# Fitting a helical minibinder to Exosporium protein C

This site on Exosporium protein C posed a mixed chemical problem: hydrophobic patches on short helices lay beside loops rich in acidic residues. A binder had to cover the former without stranding the charges of the latter. All structures and binding outcomes here were computed, and none was measured.

Target sequence: MKTIEVYTTNDKFVVRTEDFEPALLNKELNNGEITTVLIDYLIISRLDVKRVVVLDEIVDNSVKKVKVSLRNGQSVEIPVEADFDIKFLNAQLNSSSVTTVLIGSNIYQKFEVVQVVLIKEEPKEPEQPPVTEPEQPTDPVTPPTTEETPGTTEQL

Starting binder, 86 residues: GEEEEEEEEFRRFVAEFASFQEAMAARGSLSASERRALKRFIRGVRRLMLEILYRPASGEASALAREMNNLFFSIEFFYYYYRRSR

Co-folded model of the target and the binder:
């Protein structure tokens, strides 16, 4: 069971369904030979579907994700597969043969998309400083200035 | 010359996709090696589309671009359906 929001030009519809296939719907939305799409209880003109948004996704800091900024000023972080290709998405957004793009499980008309930023995984921070022994009082130790210059450099 | 070569590469992708579809139809699943091959295949399709479809083009190139987009959307659905149905 998934809850999705379908945005049209003037309306928003909430759909609860077990049969949501975003890649299939995106294929239909890009098919110039059809006039309408069926989304559960909705029949909507193909070109009137502006966004289809899945509400139940969990965004984890350990997964690859993108930040999508939309024409209405909203931004959303969307989890994407490891094979997500931002260069390919850019090509789709620039193509006259593309009406909607699939980003993760969400669908957007290309003109709704203002900005897409790939968010890199954060590297793990190093552990705390390694002092596991008590700091013993020792003679002050100046770091040796012995670089390898005198023993290995030949200036002739 | 160069558009003919691109059309031949497109036809190779059509044939390769049909092979994955036949395997799925015959067995209801893909083997581990076939799943790895499918991932490589999708990357190859995306790379070709970057090189061909999204450059400025004449009317004939626009027709090929539409055919390639239709193929890609079918491949994309197949890939996600396979993963979700497991």
């Amino acid at each position: 069971m998934k809850t999705i929001e379908v945005y049209t030009t003037n309306d928003k519809f909430v759909v609860r369904t077990e049969d949501f296939e975003p890649a299939l719907l995106n294929k239909e939305l890009n098919n110039g030979e059809i006039t309408t799409v069926l989304i559960d209880y909705l029949i909507i003109s193909r070109l009137d579907v502006k966004r289809v948004v899945v509400l139940d996704e969990i965004v984890d800091n350990s997964v690859k994700k993108v930040k999508v900024s939309l024409r209405n000023g909203q931004s959303v972080e969307i989890p994407v597969e490891a094979d997500f290709d931002i260069k390919f998405l850019n090509a789709q957004l620039n193509s006259s043969s593309v009406t909607t793009v699939l980003i993760g499980s969400n669908i957007y008309q290309k003109f709704e998309v203002v900005q897409v930023v790939l968010i890199k995984e954060e590297p793990k921070e190093p552990e705390q400083p390694p002092v596991t022994e008590p700091e013993q009082p020792t003679d002050p130790v100046t770091p040796p200035t012995t670089e390898e210059t005198p023993g290995t450099t030949e200036q002739l | 010359g160069e558009e003919e070569e691109e059309e031949e590469e497109f036809r190779r992708f059509v044939a390769e996709f049909a092979s994955f579809q036949e395997a799925m139809a015959a067995r209801g699943s893909l083997s581990a090696s076939e799943r790895r091959a499918l991932k490589r295949f999708i990357r190859g399709v995306r790379r070709l589309m970057l090189e061909i479809l999204y450059r400025p083009a004449s009317g004939e190139a626009s027709a090929l671009a539409r055919e390639m987009n239709n193929l890609f959307f079918s491949i994309e659905f197949f890939y996600y359906y396979y993963r979700r149905s497991r």

The binder's second helix lay against target F88, while its third reached across target A23, K27 and L102. A script chose the substitutions, applying each pair to the best sequence so far, the working design.

## The third helix and the acidic loops

The first design combined Y80E and Y81R. Binder Y80 had rested on target A23 and L102, and Y81 had grazed target E21. Relative to the start, it was predicted to bind far better and became the working design. R81 formed a salt bridge with target E21, while E80 met target P22 and hydrogen-bonded to the A23 backbone. These polar contacts plausibly outweighed the repulsion between E80 and E21, though neither substitution was tested alone.

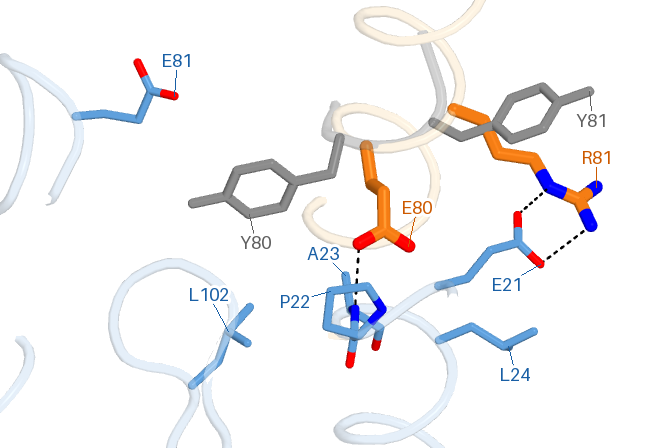
Y80E and Y81R near target E21, P22 and A23, with old side chains gray, new ones orange and target residues blue. Each close-up shows one of several predicted models, with close polar atoms joined by dashes; the discussion ignores those that don't recur across predictions.

Next came F73M and R84W. Binder F73 had lain against target K27 and N30, while R84, close to target K2, had touched E21 and hydrogen-bonded to the F20 backbone. The predicted outcome was a loss. M73 kept the same neighbors, but W84 found no stable partner, so losing arginine's contacts may have been the cost.

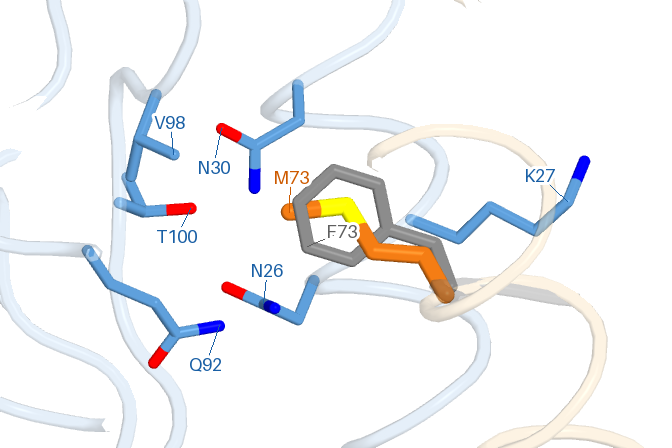
F73M beside target N26, K27 and N30.

R46F was paired with E76I. Binder R46 had leaned on target F88 and engaged D83 through both charge and a backbone hydrogen bond; E76 had brushed target A23, N26 and L102. This binder was predicted to underperform the working design badly. It had no reliable docking position, perhaps because phenylalanine could supply neither of arginine's polar interactions.

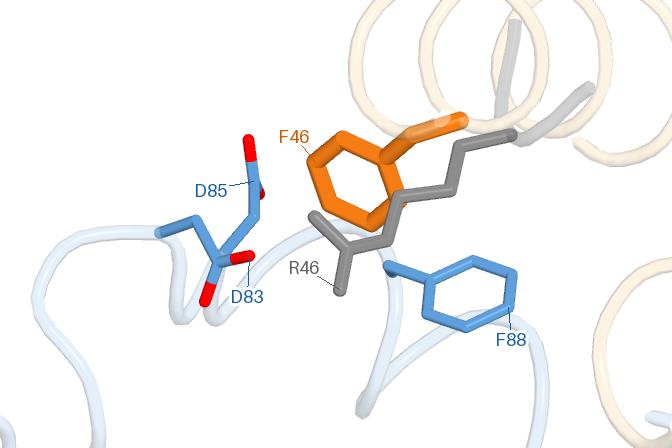
R46F near target D83, D85 and F88.

## Around the target's two helical patches

Y54R and F77M replaced two binder aromatics: Y54 had touched target A91 and hydrogen-bonded to N90, and F77 had covered target A23 and L24. The variant was expected to stick about as well as the working design and was not kept. R54 made no lasting contact, while M77 retained target L24. Neither ring seemed essential at this stage, unless the effects cancelled.

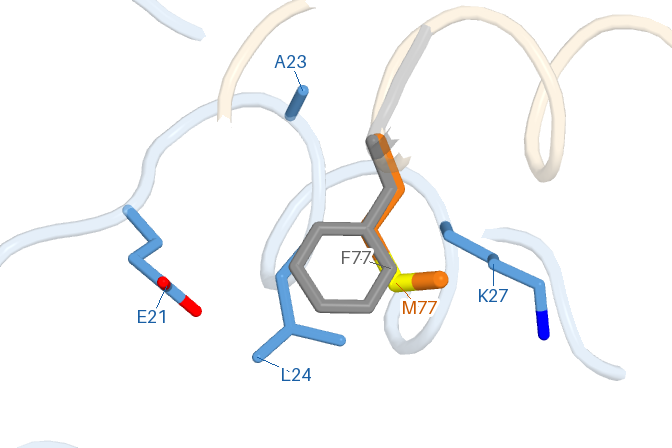
F77M beside target A23, L24 and K27.

With I42Y and L53F, the changes fell on binder I42, which had no regular target partner, and L53, which skimmed target S95. The binder was predicted to hold on more tightly, and both were carried forward. Y42 only grazed target D83, and F53 made no persistent contact. Binder Y54, however, gave up its bond to target N90 and settled against F88, Q92 and S95, suggesting an indirect gain through repacking.

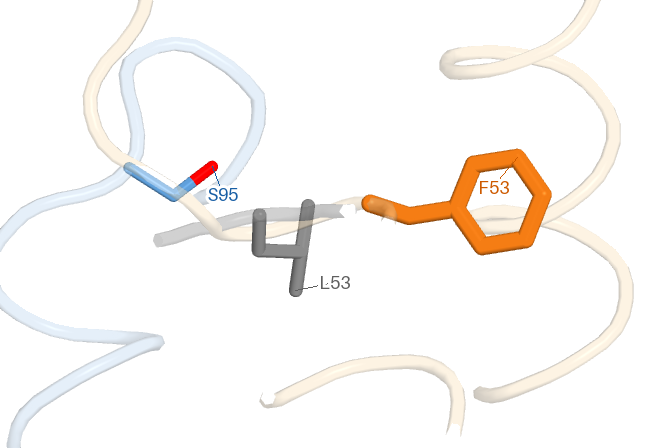
L53F near target S95.

E8R and L50Y followed. Binder E8, in the first helix, was off the interface, and L50 had rested on target K87. Relative to the working design, this one was predicted to bind worse. R8 remained uninvolved and Y50 added target A91, so the contacts did not explain the decline.

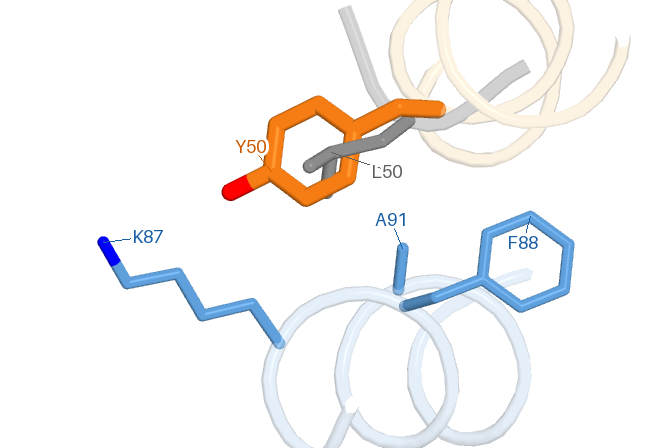
L50Y beside target K87, F88 and A91.

L50Y was then combined with V14A, at another first-helix position without target contacts. The computed outcome was again a loss. Y50 lay on target K87 and A91, while binder F53 took over target F88 and Q92 from Y54, which also left S95. That exchange may have been unfavorable, or the smaller alanine may have loosened the binder's own packing.

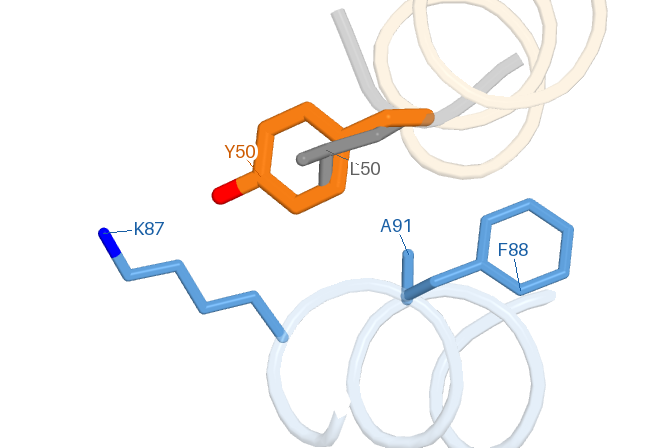
L50Y with target K87, F88 and A91.

R46Q and E76R altered the binder arginine that contacted target D83 and F88, and the glutamate lying lightly against target A23, N26 and L102. The variant was predicted to fall far short of the working design. No dependable complex emerged. Glutamine could donate hydrogen bonds but may have lacked the necessary reach and charge; R76 could also have been responsible.

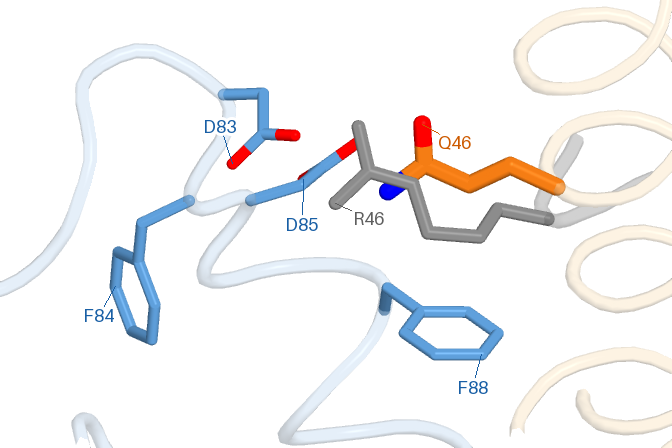
R46Q near target D83, D85 and F88.

Another design joined L50Y to F77V, where binder L50 had touched target K87 and F77 had spanned target E21, A23 and L24. It was predicted to stick better and became the working design. Y50 now lay on target F88, V77 fitted against target A23, L24 and K27, and binder S74 gained a hydrogen bond to K27. Since L50Y had accompanied two losses, the compact valine was the likelier contributor, perhaps by letting the helices seat differently.

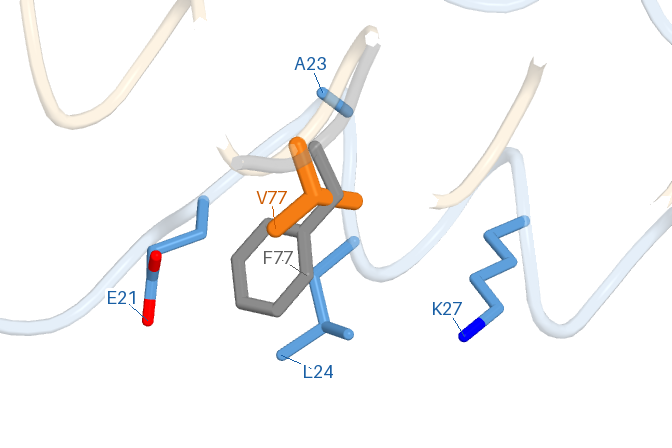
F77V beside target A23, L24 and K27.

## The binder's outlying positions

S33A and E67A changed binder residues in the second and third helices, neither in regular contact with the target. Afterwards, the binder was predicted to hold on far more loosely. The alanines made no contacts either, but binder Y54 left target F88, Q92 and S95, and F53 moved onto F88, A91 and Q92. An indirect disturbance seemed likely, although the contacts did not account for so large a drop.

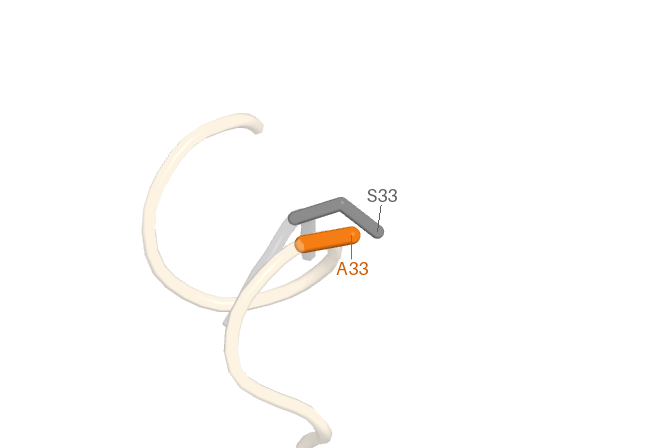
S33A, with no target residue close enough to be drawn.

S19A and A23I, both in the binder's first helix, likewise replaced residues that did not engage the target. Modelled binding was worse than the working design's. The new side chains stayed off the interface, yet binder F53 displaced Y54 in the same way, hinting that this packing was sensitive to distant changes.

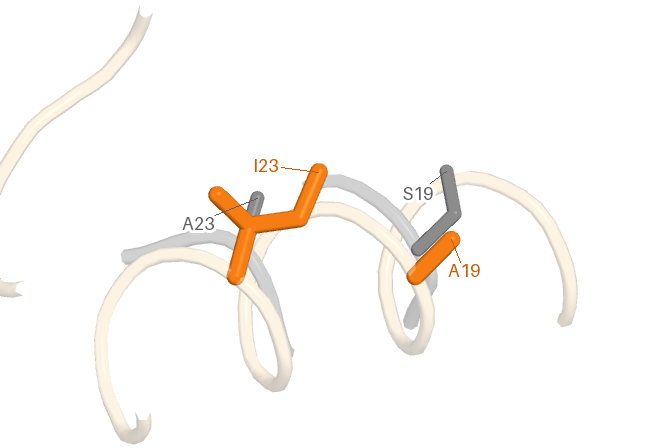
S19A and A23I, with no target residue close enough to be drawn.

## Polar contacts and the surroundings of target F88

R46Y and S74R replaced two binder hydrogen-bonding residues: R46, bonded to the target D83 backbone beside F88, and S74, bonded to target K27. The predicted result was a large loss. The binder could not be placed with confidence. Tyrosine lacked arginine's charge, and R74 would have brought a bulky cation near the target's lysine; either could have mattered.

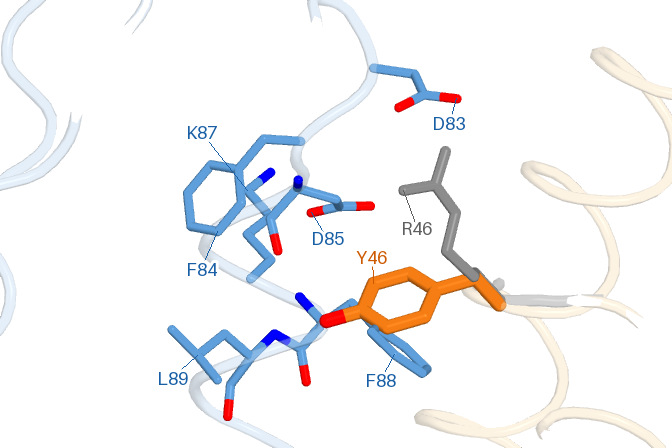
R46Y, laid onto the earlier design's pose, near target D83, D85 and F88.

Y50F and E76D were chemically conservative, affecting binder Y50 on target F88 and E76 on target L102. This binder was predicted to underperform by a wide margin. F50 touched target K87, F88 and A91, and binder R46 gained a salt bridge to target D85. But the shorter D76 hardly reached target L102, and binder Y54 lost target F88, Q92 and S95, losses that may have outweighed the additions.

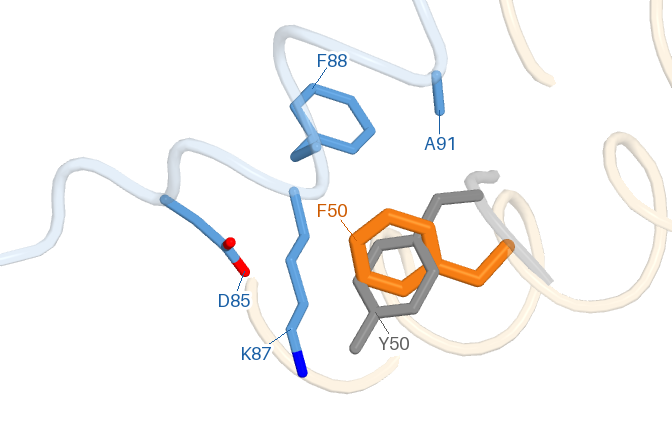
Y50F beside target K87, F88 and A91.

F73Y and E80R came next. Binder F73 had lain on target K27 and N30; E80, near target E21, had contacted P22 and the A23 backbone. The variant was expected to stick less well. Y73 kept its neighbors, while R80 touched target A23 and L102 and hydrogen-bonded to the G104 backbone instead. Binder F53 again supplanted Y54. Relieving the repulsion with target E21 apparently did not repay these changes.

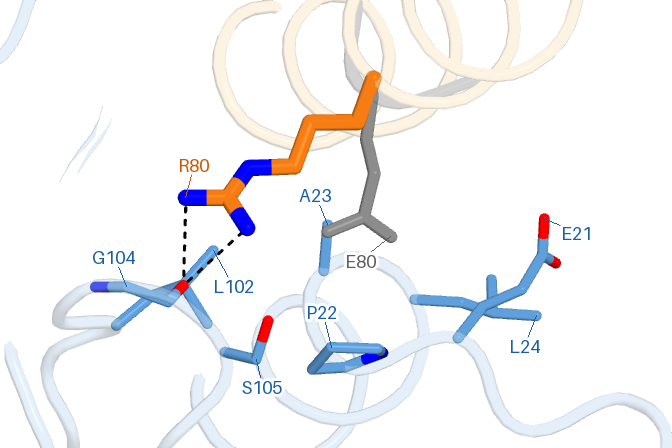
E80R among target E21, A23, L102 and G104.

R46M and E80P removed the binder side chains bonded to the target backbone at D83 and A23, respectively. The predicted grip was far looser. The binder shifted: M46 lay against target D85 and F88, P80 lost touch with the target, and Y54 again surrendered contacts. Neither replacement could restore those hydrogen bonds, and proline may also have distorted the third helix.

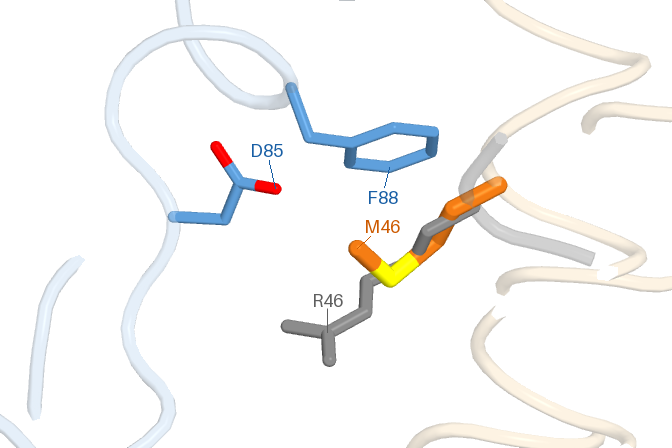
R46M near target D85 and F88, with the old binder laid onto the new pose.

Y42H and Y79R both concerned target D83, which binder Y42 had grazed and Y79 had hydrogen-bonded. Relative to the working design, predicted binding was worse. H42 remained marginal, and R79 formed a salt bridge with D83. Binder R46, however, traded its D83 backbone bond for a salt bridge with target D85, and Y54 left target F88 and Q92. The new arginine may have crowded the existing network.

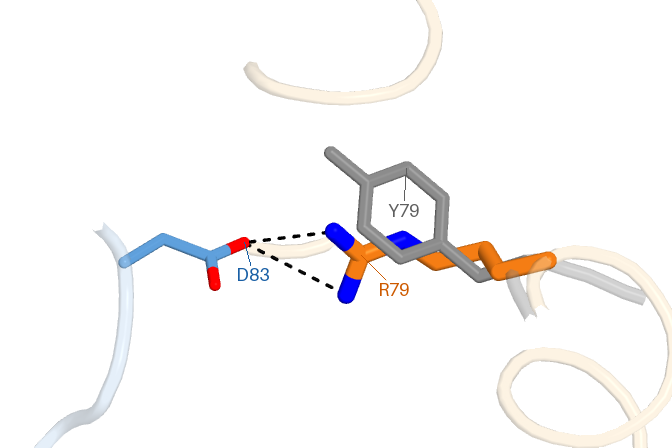
Y79R beside target D83.

## What the site asks of a binder

The best design carried I42Y, L50Y, L53F, F77V, Y80E and Y81R. It had a confidently modelled interface and was predicted to bind far better than the start.

Final sequence: GEEEEEEEEFRRFVAEFASFQEAMAARGSLSASERRALKRFYRGVRRLMYEIFYRPASGEASALAREMNNLFFSIEVFYERYRRSR

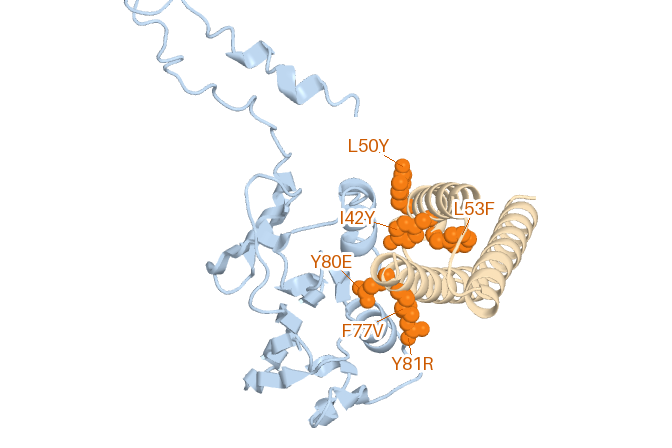
The final complex, with the target pale blue, the binder pale orange and side chains that differ from the start as orange spheres.

The predictions favored hydrophobic cover for target F88 from binder M49, Y50, Y54 and F72, with Y54 extending toward target Q92 and S95. At the other patch, they favored a compact V77 against target A23 and L24, with F73 and a small, polar S74 beside target K27.

Around the acidic loops, they favored precisely placed polar groups: binder R46, Y79 and R83 at target D83, R81 and R84 near target E21, and E80 at the target A23 backbone. Every design that replaced R46 or E76 fared far worse in the predictions, although each carried a second substitution. The computed results also argued against proline at binder position 80, against adding arginine merely because an acid lay nearby, and against treating positions outside the interface as free to change.